The target is precorrin-2 dehydrogenase from Alkalihalophilus.

Target sequence: MNLPVMMDLEGREVTVVGGGRVACRQIKKLRLQKATIHLISPNITAEIEDLVRAGEVSFEKREVKPNESFSSDLLILATNDQELNEVLYHNREARQWVYNASNQVKSDIHFPHTLQKGDLTITVSTNGASPLYAKELSNQIENQLPVDIEDQLLFLKWARDQIKSASLNPVNKKGLLTQIVQPNWLNDKEREEKLLIKVKKSSMK

Starting minibinder sequence: GDSPFDPPFQVVIAIRLPDLDGGNGYAYLPLEADDDDDPRSPVSVEDLGDLIWSKIKEAFVDDDDDDDDD

Folding the sequences together gives this model.
């Protein structure tokens, strides 16, 4: 069983082995997280060449040996050769975290499907067993959430701050917190004004 | 364990909504069988988004009572 975590990759050293489409996808994600990326491959795509030229990825043009290990915080095994990837996984340094793109069972970490709605993050993980199922499940979750969920969450966050900062007894506070999550509040275009009036009236008691 | 149907693999849903009450705003919703003796049916995919939304809304209703003046 894997523990879902949020990982800060800024400044972390990442070695990527392989230069095809899988490597490119991972490099683009890692670059957005401001990781320090070193790529080792005999060949790379034109898109990766552009990143190297821009100074965003360091590149070592060569084939890796099966008995090789690498010094980095993360290791991304993204070659076409599944057997090579598995041998390199077994040769990894003890404290290194490895993603093996060709074999999810031979990986220390996984990149789950993530649904983002404003500040809300919903992550669906199958521990690598079925990325397609995770994606389809995430799409169905998104379809069942309110279309305007970002606006509703902004209201709820603001409203909760108003209720908690007011001088309300615990019963009135709990009552208002329970009310604001109901559809008749969330669908009311004047919900902010409605709350300010109710908070003022309740605090006068 | 020996049932090949339910579930075929672990599914974990992690929900994060930062800065709620200054906490990490993090919750898990595992979708795996906890016990072979559990008579409950698996959660339907059709209900999952509603369940998640309900759990998110519960976070706004929970009152970490800062008003206790003791």
């Amino acid at each position: 069983m894997n523990l879902p975590v949020m990982m800060d990759l800024e400044g972390r050293e990442v070695t990527v082995v392989g230069g095809g489409r899988v490597a490119c996808r991972q490099i683009k994600k890692l670059r957005l997280q401001k990781a320090t990326i070193h790529l080792i491959s005999p060949n790379i795509t034109a898109e990766i060449e552009d990143l190297v030229r821009a100074g965003e990825v360091s590149f070592e043009k060569r084939e890796v040996k099966p008995n090789e290990s690498f010094s980095s915080d993360l290791l991304i095994l993204a070659t076409n050769d599944q057997e090579l990837n598995e041998v390199l996984y077994h040769n990894r340094e003890a404290r290194q975290w490895v993603y093996n793109a060709s074999n999810q069972v031979k990986s220390d970490i996984h990149f789950p499907h993530t649904l983002q709605k404003g500040d809300l993050t919903i992550t669906v993980s199958t521990n690598g067993a079925s990325p397609l199922y995770a994606k389809e499940l995430s799409n169905q979750i998104e379809n069942q959430l309110p279309v305007d969920i970002e606006d509703q969450l902004l209201f709820l966050k603001w409203a909760r701050d108003q209720i908690k900062s007011a001088s309300l007894n615990p019963v009135n506070k709990k009552g208002l917190l329970t009310q604001i999550v109901q559809p008749n509040w969330l669908n009311d275009k004047e919900r902010e004004e409605k709350l300010l009036i109710k908070v003022k009236k309740s605090s006068m008691k | 364990g020996d049932s090949p149907f339910d579930p075929p693999f672990q599914v974990v849903i992690a929900i994060r909504l930062p800065d709620l009450d200054g906490g990490n705003g993090y919750a898990y919703l595992p979708l795996e069988a906890d016990d072979d003796d559990d008579p409950r049916s698996p959660v339907s995919v059709e209900d999952l988004g509603d369940l998640i939304w309900s759990k998110i809304k519960e976070a706004f209703v929970d009152d970490d009572d800062d008003d206790d003046d003791d």

All structures and outcomes here are computed predictions, and none has been confirmed by experiment.

## Variant 1: V61I

Val61, in the binder's helix, rests against target Thr178 and Val181, and its backbone hydrogen-bonds to target Lys174. For the V61I variant, the predicted strength of binding stays about the same.

Ile61 touches those same residues, though without the hydrogen bond. The site appears to have room for an extra methyl group but little use for it. The starting design remains the reference, the best design so far and the basis for the next variant.

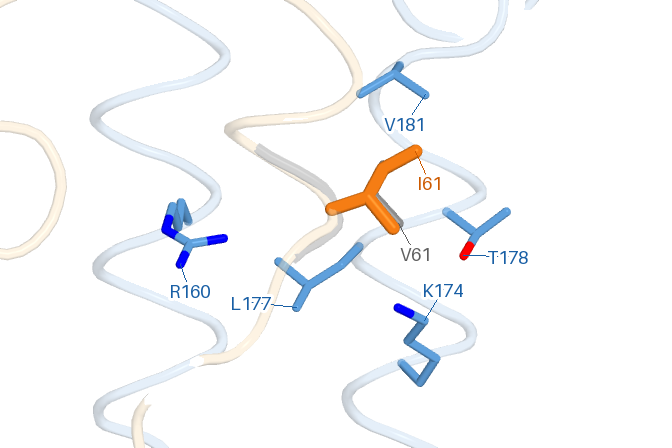
V61I, with the old side chain in gray, the new one in orange, and target Arg160, Lys174, Leu177, Thr178 and Val181 in blue. Throughout, dashed lines are the polar contacts of just the one model drawn; the discussion ignores those that don't recur across predictions.

## Variant 2: P18K

Pro18, in the binder's first strand, lies against target Asp119. When introduced into this binder, P18K improves predicted binding to the target.

Lys18 keeps that contact and adds a backbone-to-backbone hydrogen bond with Asp119, while binder Phe5 and Pro7 settle against target Tyr133. Proline has no amide hydrogen and fits poorly into paired strands, so its removal probably lets the pairing with the target extend. P18K is carried forward in the new reference.

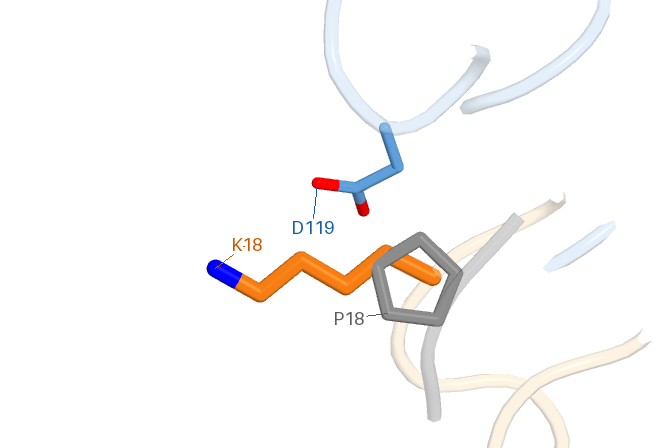
P18K beside target Asp119.

## Variant 3: V61I and D62S

In the reference, binder Val61 touches target Leu177, Thr178 and Val181, and the backbone of the adjoining loop residue Asp62 hydrogen-bonds to target Arg160. With V61I and D62S, the modelled hold of the binder on the target is essentially unchanged.

Ile61 contacts target Lys174, Thr178 and Val181, and Ser62 keeps the bond to Arg160. Because that bond uses the binder's backbone, the acidic side chain may be dispensable. Neither substitution is kept.

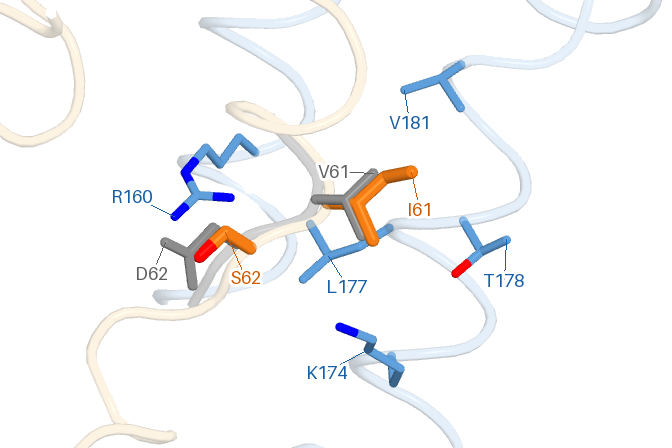
V61I and D62S with target Arg160, Lys174, Leu177, Thr178 and Val181.

## Variant 4: R16L and W53M

Arg16, in the binder's first strand, lies on target Met6 and pairs through its backbone with target Thr121. Trp53, in the helix, sits against target Pro146, Ile149 and Leu153. Carrying R16L and W53M, the binder is now predicted to bind the target more readily.

Leu16 preserves the contacts of the arginine. Met53 retains Pro146 and Ile149 and exchanges Leu153 for target Leu145, and binder Lys57 gains a hydrogen bond to the backbone of target Val181. Leucine may suit the nonpolar Met6 better than a charged residue does, and flexible methionine may fit its hydrophobic patch more easily than a rigid ring. The substitutions arrive together, so neither can be credited alone. Both enter the reference.

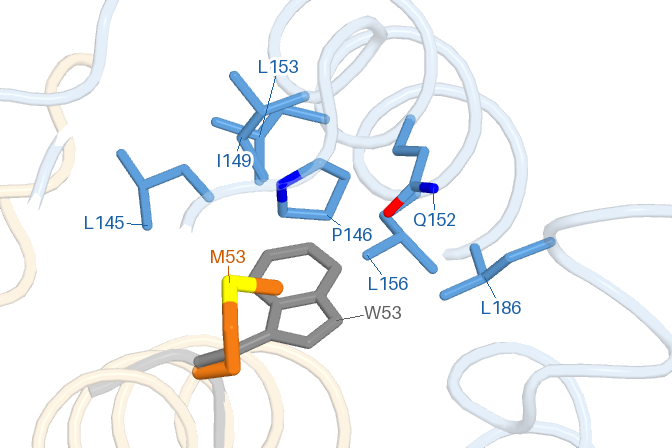
W53M among target Leu145, Pro146, Ile149, Gln152, Leu153, Leu156 and Leu186.

## Variant 5: L16Y

Binder Leu16 touches target Met6 and shares a backbone hydrogen bond with target Thr121. Variant L16Y is predicted to behave as a binder equivalent to the reference.

Tyr16 keeps these interactions and also leans on Thr121, with no evident benefit. The backbone bond survives with arginine, leucine and tyrosine, suggesting that the pairing here depends little on the side chain. Leu16 stays.

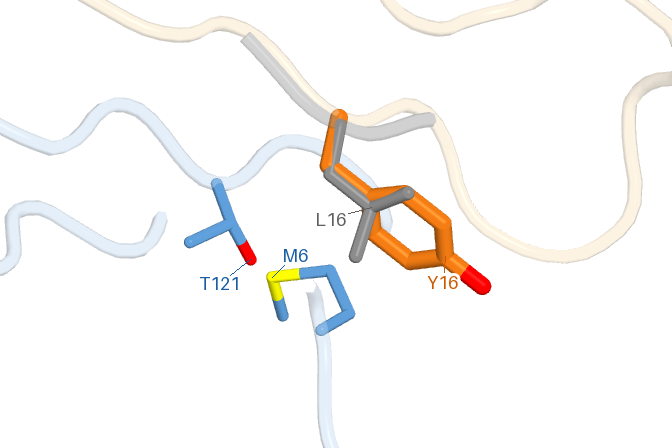
L16Y with target Met6 and Thr121.

## Variant 6: P39V

Pro39 lies in a binder loop and has no lasting contact with the target. Following P39V, predicted affinity is maintained relative to the reference.

Val39 does not engage the target either, which probably explains the lack of effect. The substitution is dropped.

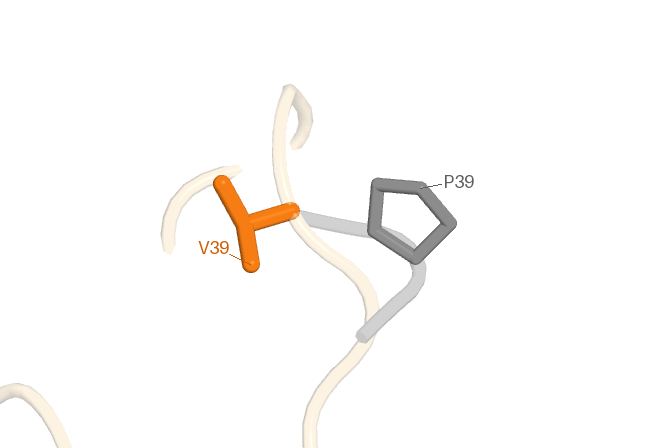
P39V, with the old binder laid onto the new pose and no target residue near enough to draw.

## Variant 7: L17W

Leu17 reaches from the binder's first strand to target Leu120 and Leu153. For the L17W variant, the predicted strength of binding shrinks.

Trp17 loses contact with these leucines and only grazes target Asp119. Nearby, binder Asp21 loses its salt bridges to target Arg160 and Lys164. The indole ring is probably too bulky for the space that leucine fills, and may displace the neighbouring loop. The reference keeps Leu17.

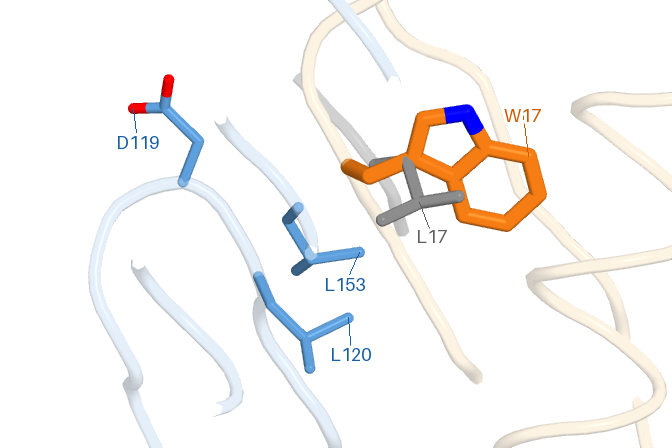
L17W with target Asp119, Leu120 and Leu153.

## Variant 8: L20V

Leu20, at the end of the binder's first strand, only brushes target Arg160. When introduced into this binder, L20V has no appreciable effect on predicted binding.

Val20 makes the same marginal contact, so a shorter side chain seems to give up little. The reference is unchanged.

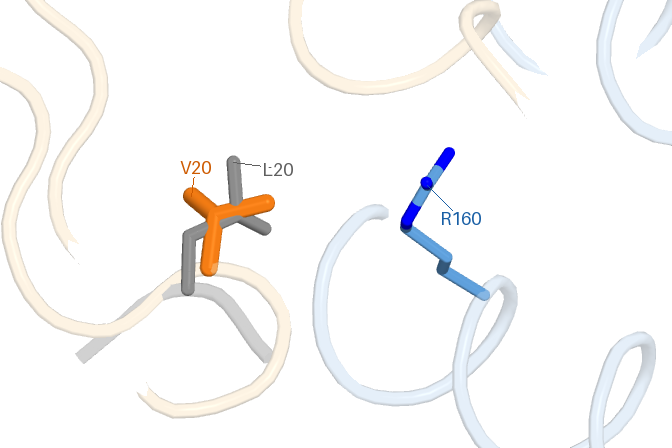
L20V near target Arg160.

## Variant 9: L17T

This substitution puts a small polar residue in place of binder Leu17, which nestles against target Leu120 and Leu153. With L17T, the computed hold of the binder on the target loosens greatly.

Thr17 still touches Leu120 but no longer reaches Leu153. New hydrogen bonds from the backbone of the binder's helix to target Gln144 do not make up the loss. Together with L17W, this suggests that the site needs a side chain that is both nonpolar and close to leucine in size. Leu17 is retained.

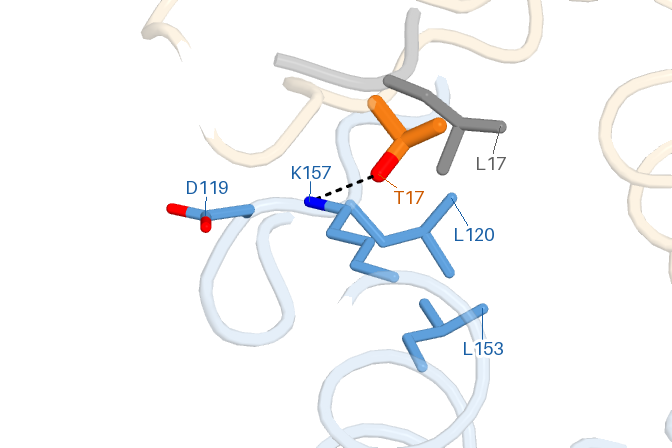
L17T with target Asp119, Leu120, Leu153 and Lys157.

## Variant 10: E46S and I56R

In the binder's helix, Glu46 makes only glancing contact with target Gln144, while Ile56 presses against target Leu120. Carrying E46S and I56R, the binder is now expected to bind the target far less readily.

The prediction cannot place this variant reliably on the target, so its contacts are unknown. A long, charged arginine in a hydrophobic contact is the likelier cause, but neither substitution is tested alone. Both are discarded.

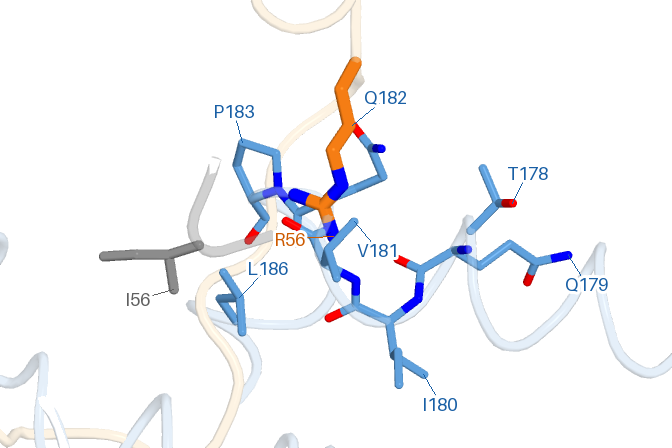
I56R, with the variant laid onto the earlier design's pose, shown with target Thr178, Gln179, Ile180, Val181, Gln182, Pro183 and Leu186.

## Variant 11: Q10E

Gln10, in the loop before the binder's first strand, lightly touches target Met1, Ser125, Thr126 and Asn127. Variant Q10E is modelled as binding about as well as the reference.

Glu10 stays loosely in touch with Ser125, Thr126 and Asn127. Its charge finds no salt-bridge partner, which may be why it adds nothing. Gln10 stays.

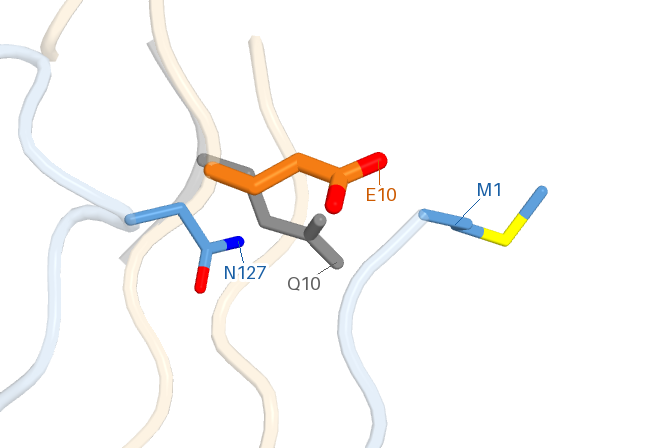
Q10E with target Met1 and Asn127.

## Variant 12: P4L

The binder's Pro4, in its N-terminal loop, hydrogen-bonds through its backbone to target Tyr133. Following P4L, computed affinity remains at about the level of the reference.

Leu4 keeps the bond and adds packing against target Tyr133, Leu137 and Gln140. The contacts do not explain why this brings no gain. P4L is not carried forward.

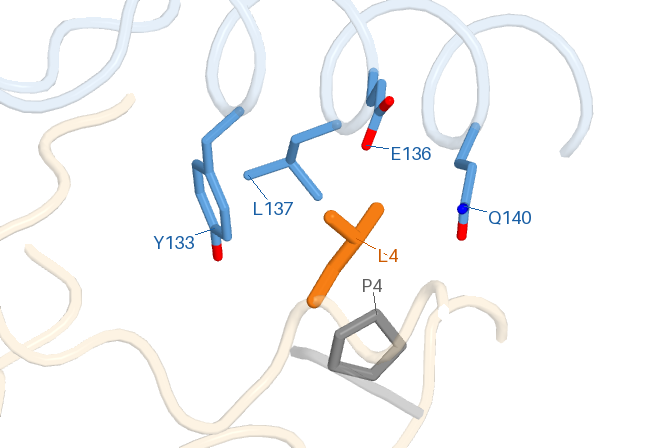
P4L with target Tyr133, Glu136, Leu137 and Gln140.

## Variant 13: K18N

Binder Lys18 touches target Asp119 and pairs with its backbone, and also makes a backbone hydrogen bond to target Lys157. For the K18N variant, the predicted strength of binding persists.

Asn18 loses the bond to Lys157 but keeps the interactions with Asp119. This supports the idea that P18K helps by replacing proline, with the positive charge mattering little. The reference keeps Lys18.

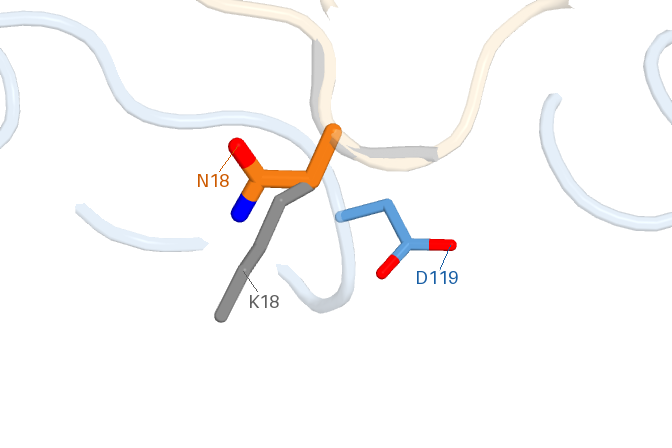
K18N beside target Asp119.

## Variant 14: F5M

Phe5, in the binder's N-terminal loop, rests on target Leu137. When introduced into this binder, F5M leaves predicted binding much as it is.

Met5 only skims target Tyr133 and Leu137, so the packing of the aromatic ring seems to contribute little. Phe5 is retained.

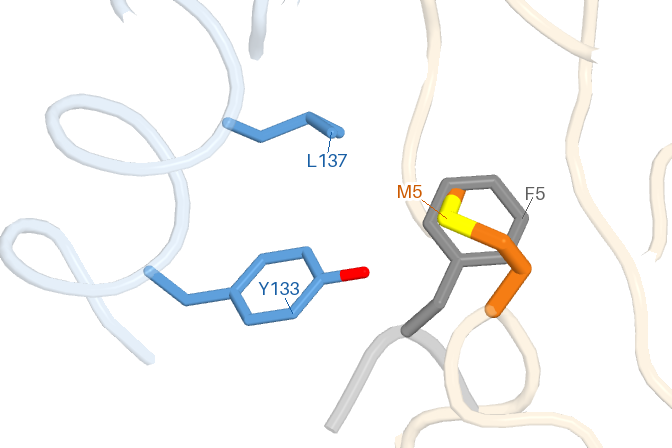
F5M with target Tyr133 and Leu137.

## Variant 15: V12T

Val12, in the binder's first strand, touches the target's Pro4 and pairs with the backbone of target Ser125. With V12T, the predicted hold of the binder on the target tightens.

Thr12 keeps the pairing but gives up the contact with the target's Pro4. Binder Gln10 gains a hydrogen bond to target Asn127, while binder Pro4 and Val11 lose their contacts with target Tyr133. Threonine has the strand-favoring branched shape of valine, and its hydroxyl may better suit these polar surroundings, though the contacts explain the gain only in part. V12T joins the reference.

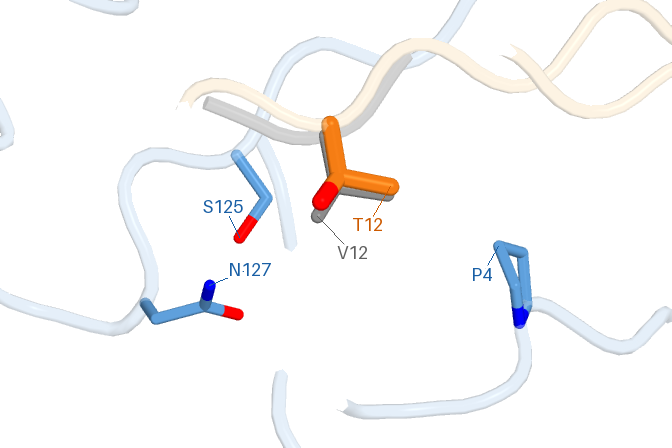
V12T with target Pro4, Ser125 and Asn127.

## The resulting design

The best design overall combines V12T, R16L, P18K and W53M. It is predicted to bind far better than the starting design, and its interface is modelled with confidence.

Final sequence: GDSPFDPPFQVTIAILLKDLDGGNGYAYLPLEADDDDDPRSPVSVEDLGDLIMSKIKEAFVDDDDDDDDD

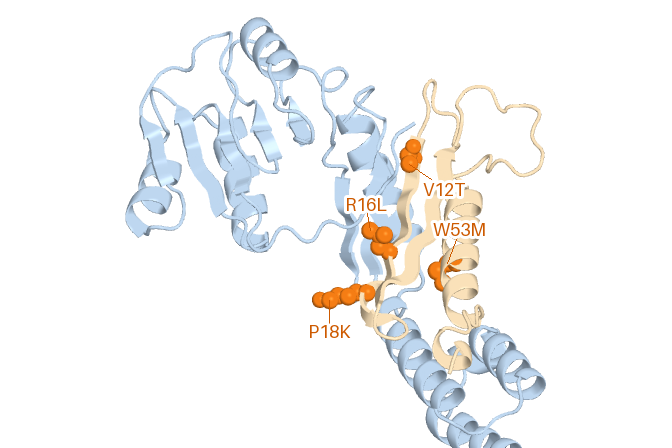
The whole final complex, with the target in pale blue, the binder in pale orange, and side chains that differ from the start as orange spheres.

## What this target wants from a binder

The predictions favor a binder strand whose backbone at positions 12, 14, 16 and 18 pairs with target Ser125, Thr123, Thr121 and Asp119. Threonine is preferred to valine at 12, leucine and tyrosine both serve at 16, and lysine or asparagine extends the pairing at 18.

They also favor a fitted hydrophobic patch beside that strand, with binder Leu17 against target Leu120 and Leu153. The binder's helix adds the nonpolar Leu48, Ile52, Met53, Ile56, Phe60 and Val61, though the support for Met53 comes only jointly with Leu16. Binder Phe9 lies against target Tyr133, and binder Asp21 and Asp63 form salt bridges with the basic patch of target Arg160, Lys164 and Lys173, but no variant changes these residues.

The predictions argue against proline at binder position 18, a much larger or a small polar residue at 17, and probably a charge at 56. The substitutions tried at binder positions 4, 5, 10, 20, 39, 61 and 62 make little predicted difference, even when they add contacts.